Researcher: The target is an (S)-ureidoglycine aminohydrolase cupin domain-containing protein from Hyphomicrobiales.

Target sequence: MKSPTTKPRQKDIMTMQSDRSFQTDRIQRDRVTPDAQRKIASWTKWEANATEPFEIHYDRAVSFCVMEGRAKIAFTDGTSLDVQKDDFVTIKPDIKGVWTVIEPITNLYMYHDTGAPA

Starting binder: SIADRMAYILRSAREEAGFDPELFRAYRRMERAFRRFEDAGGDDDRLEDAFFREVARFAMLLQRKRAAQ

Structure prediction before any mutation:
Amino acid sequence: MKSPTTKPRQKDIMTMQSDRSFQTDRIQRDRVTPDAQRKIASWTKWEANATEPFEIHYDRAVSFCVMEGRAKIAFTDGTSLDVQKDDFVTIKPDIKGVWTVIEPITNLYMYHDTGAPA
Amino acid sequence: SIADRMAYILRSAREEAGFDPELFRAYRRMERAFRRFEDAGGDDDRLEDAFFREVARFAMLLQRKRAAQ
């Protein structure tokens, strides 16, 4: 398989901090947890193809999990975020993001107040 | 490939910009970011992110222009 890459215990110890955790004061991305996997089963599905980039204004907090596909999101605070399968993302309100879908994407999402896609 | 997707977006932005000077300047920023990404070998994540930030800037400007018509 792979030789170890670090002294702390080799990457084969499967630490959850690996590559998908990302956080600013307004945006959090982590690998979806087993608890979250159970909760998102009832969330609203959203799908998008790789068409023109589009803007979403987040006036309410939202959480979403990517079930399939890939996208880039550029937020108005300068944050760049890549999202892909098994990413769980939470966005605090009062920010805009421009989505560029790279591979057709399917998300399960929930606003803390419903009505808008992720 | 991601490079193919980026190239497609760049071509589309050129068409959308038409003869609008502000949009054309935003398009040129995208074009420069794409060239930097390609010149570095087409696998640099920071340059990839920089390109998509320029895409976002173009998209927001385009939206404002459309809303003003």

Modeller: All structures and binding outcomes here are computed, not measured.

Researcher: Would the binder mutations R5->Q/V55->L/M60->R leave binding unaffected?

Modeller: No, predicted binding drops sharply, and the starting design remains the reference. In binder helix 1, Q5 keeps arginine's hydrogen bonds to the target backbone at T51 and V101, but trades packing on A50 and I102 for T100. In helix 3, position 55 moves from target P53 to A74, and position 60 leaves V98. The whole pose shifts, obscuring which mutation matters.

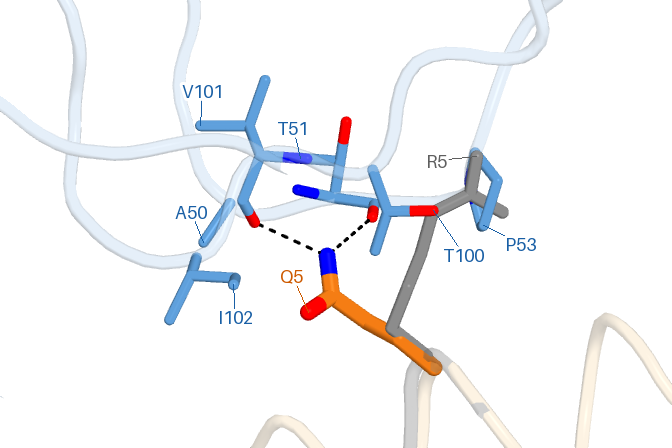
R5->Q near target T51, V101 and I102, with the old binder overlaid on the new pose: old side chain gray, new orange, target residues blue. Only one of the repeated predictions is pictured each time, with dashes for its possible hydrogen bonds; the description keeps to bonds found in a majority of the models.

Researcher: Would F52->L/M60->Y raise or lower binding?

Modeller: Lower it greatly, most likely; no reliable pose emerges. The reference's F52 lies against target K72, T100 and I102, a surface that the smaller leucine may cover poorly. Tyrosine also replaces a flexible methionine resting on target T76 and V98.

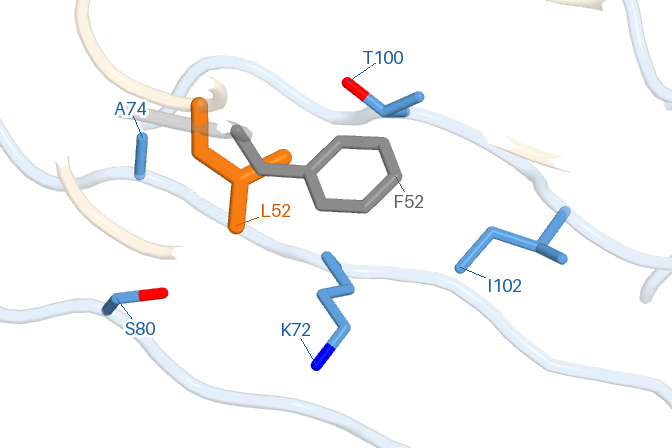
F52->L near target K72, T100 and I102.

Researcher: How does E48->D/A56->S/R66->I affect the favourability of binding?

Modeller: It falls steeply in the prediction, leaving the pose uncertain. Aspartate may be too short for E48's salt bridges to target R70 and K72, while serine brings a hydroxyl to hydrophobic target V98. Binder R66 only grazed the target.

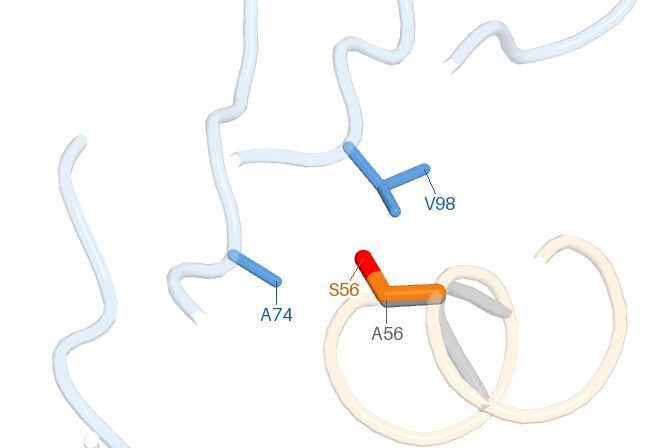
A56->S overlaid on the reference pose, near target A74 and V98.

Researcher: Is R5->N/E16->Y stronger or weaker?

Modeller: Much weaker, as modelled, without a dependable pose. Tyrosine removes the like-charge pairing of binder E16 with target E52, but asparagine probably lacks the reach for R5's backbone hydrogen bonds and packing.

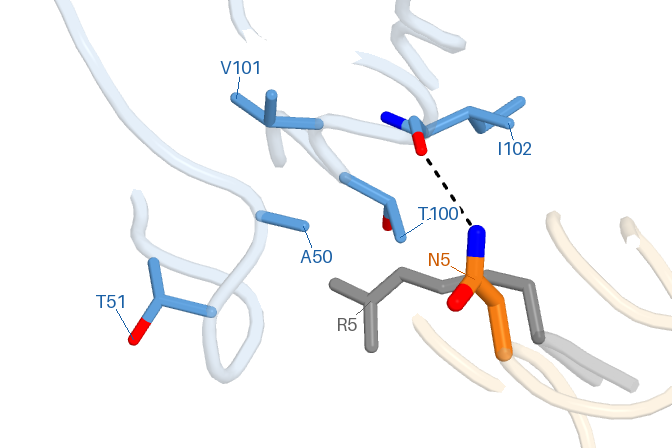
R5->N near target A50, T51 and V101.

Researcher: What's the verdict on R14->E/M60->E?

Modeller: Unfavourable: far weaker predicted binding. Binder position 14 makes no steady target contact either way. E60 still touches target V98, but loses T76 and sits near the negative E55. Repulsion there is a plausible cost.

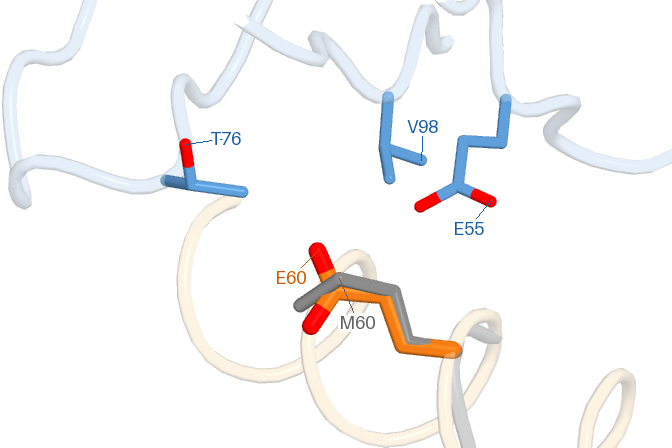
M60->E near target E55, T76 and V98, with the old binder overlaid on the new pose.

Researcher: After F52->L/V55->Q/A59->K, how well does it bind?

Modeller: Far less well, the prediction says, and its placement is unclear. Besides losing the aromatic ring, the binder swaps the valine on target P53 for a polar residue and puts a charge beside P53 and V98. That nonpolar patch probably suits neither.

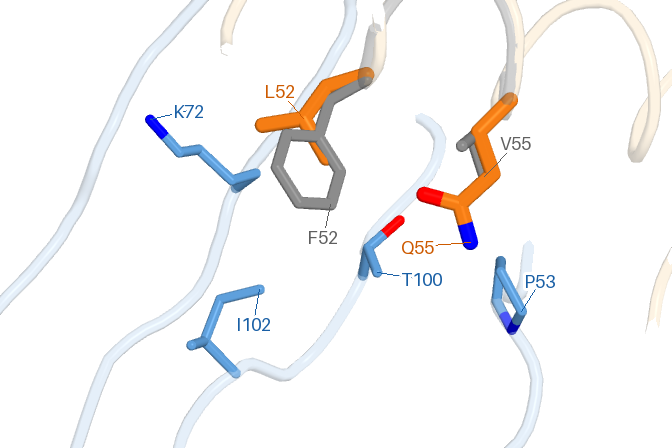
F52->L/V55->Q overlaid on the reference pose, near target P53, K72 and I102.

Researcher: Is binding unchanged by E16->K/D49->M?

Modeller: No, computed binding falls a long way. K16 turns the repulsion with target E52 into a salt bridge. M49 still rests on target S80, but cannot form aspartate's salt bridge to K72, which may be the more valuable pairing.

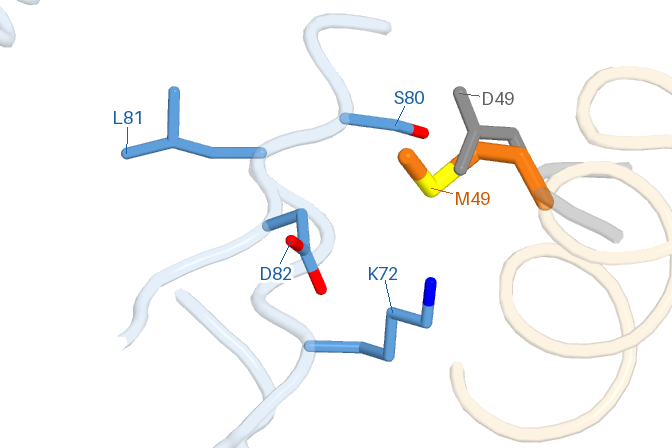
D49->M near target K72 and S80.

Researcher: Should F52->L/M60->V push binding up or down?

Modeller: Well down, by prediction, with no convincing pose. Both residues stay hydrophobic but shrink, so hydrophobicity alone seems insufficient. Valine may fall short of target T76 and V98, though F52->L has yet to appear on its own.

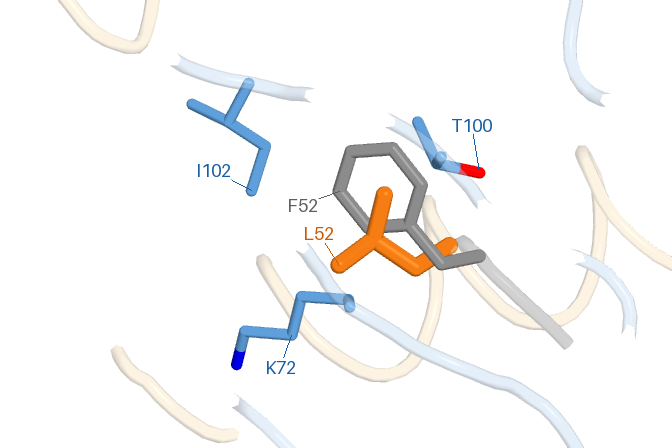
F52->L beside target K72, T100 and I102.

Researcher: What does R5->I/E16->K do to the energetics of binding?

Modeller: They become much less favourable in the model. K16 again pairs with target E52. I5 keeps the contact with target I102, but loses A50 and the backbone hydrogen bonds, which its hydrocarbon side chain cannot make. The new salt bridge apparently doesn't compensate.

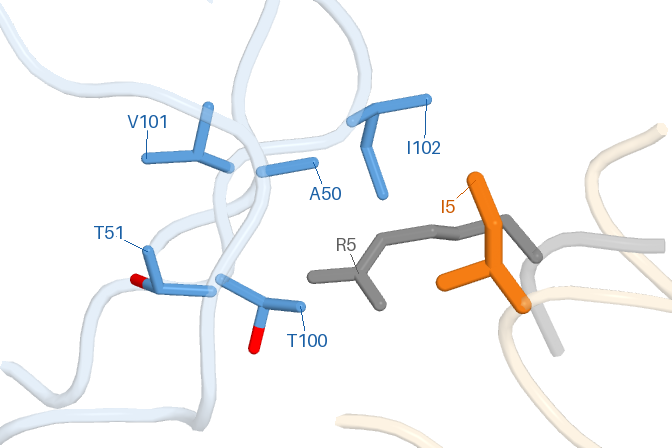
R5->I near target T51, V101 and I102.

Researcher: Which word fits I2->L/E48->Q/D49->L, stronger or weaker?

Modeller: Weaker, by a wide predicted margin, and the pose is unresolved. Leucine is a conservative swap for the isoleucine on target I102. The likelier problem is neutralising both helix 3 acids that pair with target K72.

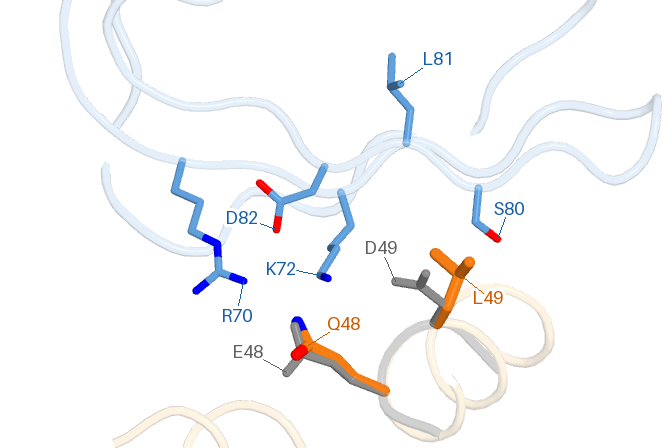
E48->Q/D49->L overlaid on the reference pose, near target R70, K72 and S80.

Researcher: And the verdict on R53->T/A56->L?

Modeller: Strongly unfavourable, as computed, with no trustworthy pose. Threonine may be too short for R53's hydrogen bond to target S80, and leucine adds bulk against target V98. This mutant cannot separate those effects.

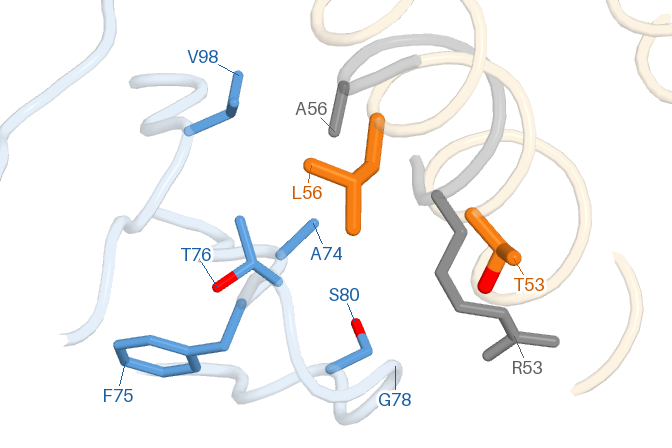
R53->T/A56->L near target A74, S80 and V98.

Researcher: How well does E48->K/A56->S/M60->A bind?

Modeller: Probably far worse; the model cannot place it confidently. Lysine puts a positive charge where the binder faced target R70 and K72, inviting repulsion. The other mutations remove hydrophobic cover from target V98.

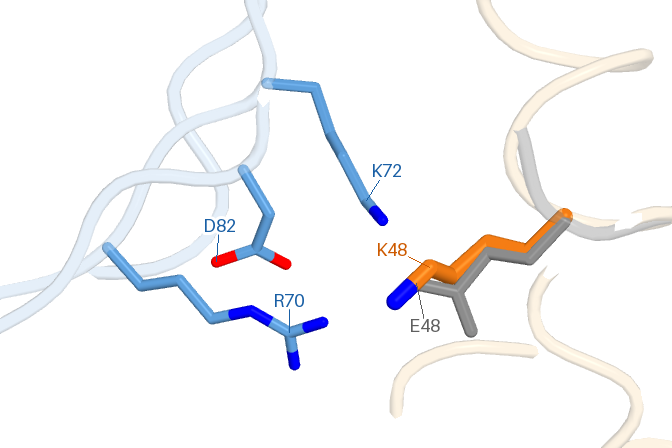
E48->K overlaid on the reference pose, near target R70 and K72.

Researcher: Does I2->L/A56->L/A59->T leave binding as it is?

Modeller: No, predicted binding rises, and this becomes the reference. L2 keeps the contact with target I102. Where alanine touched only V98, L56 also reaches target A74, F75 and T76, and T59 settles against F54 and V98. Elsewhere, binder I9 meets target P53 and T100, and binder Y8 hydrogen-bonds to target E52, although binder M60 leaves V98.

Fuller packing on the target's strands is a plausible explanation, with the credit shared. Leucine can evidently fit at 56, so the earlier loss may reflect R53->T or that particular combination.

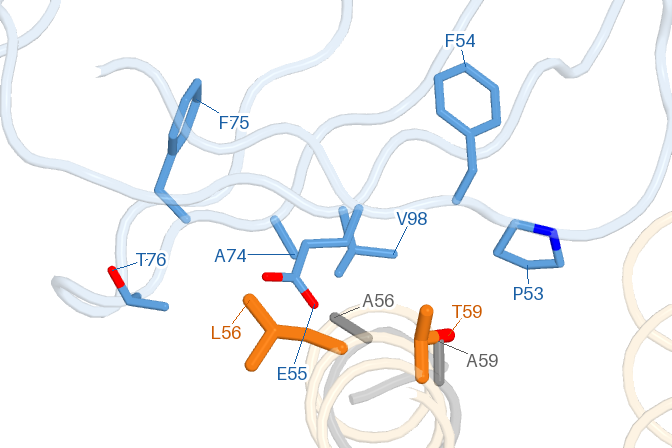
A56->L/A59->T near target F54, A74, T76 and V98.

Researcher: Against this reference, would R5->Q/E48->M raise or lower binding?

Modeller: A large drop is expected, with no clear pose. Methionine cannot keep E48's salt bridge to target K72. Glutamine managed R5's backbone hydrogen bonds earlier, but without its packing on target A50 and I102, so both mutations may cost something.

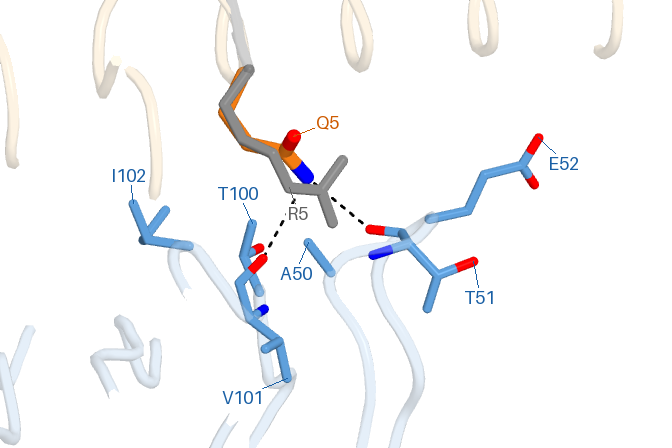
R5->Q near target A50, T51 and I102.

Researcher: How favourable is binding with E48->R/F52->Y/M60->F?

Modeller: Far less so in the prediction, and the binder's position is doubtful. Arginine reverses the charge facing target K72, tyrosine adds a hydroxyl to a well-packed ring, and phenylalanine puts rigid bulk by target T76. Any of these could contribute.

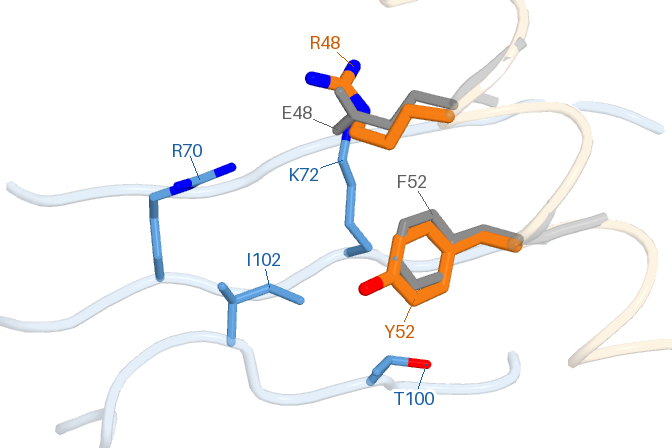
E48->R/F52->Y overlaid on the reference pose, near target R70, K72 and I102.

Researcher: Stronger or weaker for R53->Q/L56->M?

Modeller: Stronger, as predicted, and both mutations carry into the new reference. Binder R53 had come to merely brush target G78 and S80. Q53 packs against G78 and hydrogen-bonds to S80 and the backbone of G78 and T79, which suits an amide able to both donate and accept.

M56 keeps leucine's contacts, while binder M60 regains target V98 and binder T59 takes over from I9 on target P53. The hydrogen bonds look important, but neither mutation is tested alone.

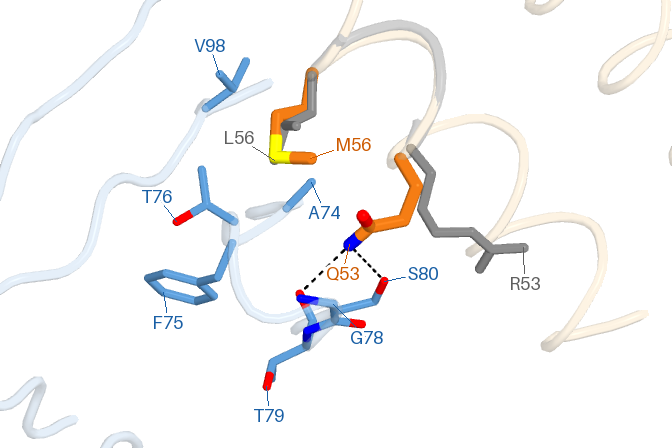
R53->Q/L56->M near target G78, T79, S80 and V98.

Researcher: What's the call on L2->R/S12->H/F52->R?

Modeller: Unfavourable: much weaker computed binding, and no credible pose. Charges replace both hydrophobic residues on target I102, with R52 probably unwelcome beside target K72. Histidine may also disturb binder S12's hydrogen bond to target E52.

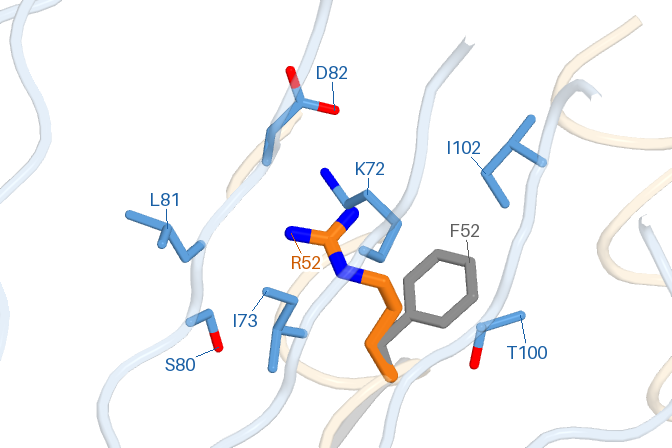
F52->R overlaid on the reference pose, near target K72, T100 and I102.

Researcher: How does the binder fare after R5->L/Q53->S?

Modeller: Less well, according to the prediction, so the reference stays. L5 retains only target I102, and S53 just grazes target A74. Both positions lose their hydrogen bonds to the target backbone, a likely cause, and a new bond from binder D49 to target S80 doesn't appear to make up for it.

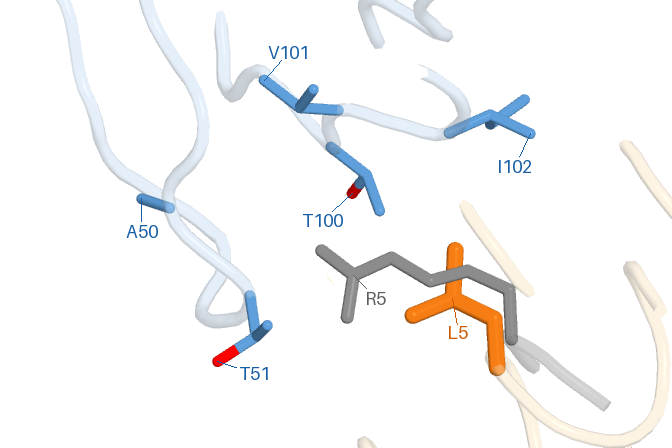
R5->L near target A50, T51, V101 and I102.

Researcher: Which design is best overall?

Modeller: The one carrying I2->L/R53->Q/A56->M/A59->T. Its predicted binding is far better than the start's, and its interface is modelled with confidence.

Final binder: SLADRMAYILRSAREEAGFDPELFRAYRRMERAFRRFEDAGGDDDRLEDAFFQEVMRFTMLLQRKRAAQ

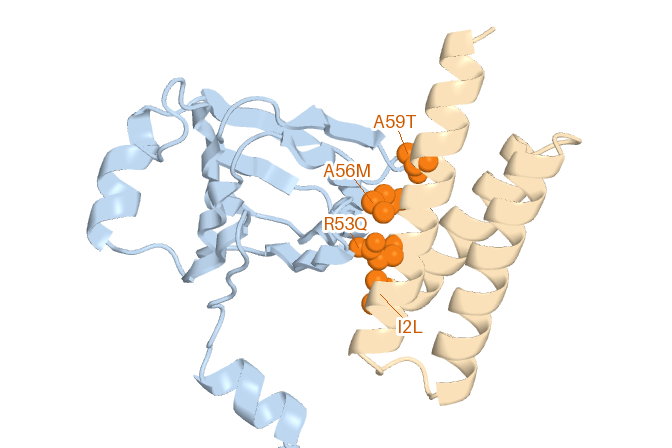
The final complex, target pale blue and binder pale orange, with side chains that differ from the start as orange spheres.

Researcher: So what does this target want from a binder?

Modeller: The predictions favour a hydrophobic centre with polar anchors around it, though every mutant combines changes, so individual preferences are inferred.

In helix 3, they favour binder F52 across target K72, T100 and I102, and V55 on target P53. Methionine or leucine at 56 covers target A74 to T76 and V98, with binder T59 and M60 extending the packing. Acids at 48 and 49 pair with target K72, and glutamine at 53 bonds to target G78, T79 and S80.

In helix 1, they favour arginine at 5 for the target backbone at A50, T51 and V101, with leucine or isoleucine at 2 on target I102. Binder I9 and S12 add contacts to target T100 and E52, respectively.

They argue against neutralising or reversing the acids, replacing binder R5 or F52, shortening residue 53 to serine or threonine, and placing charges on the patch around target V98.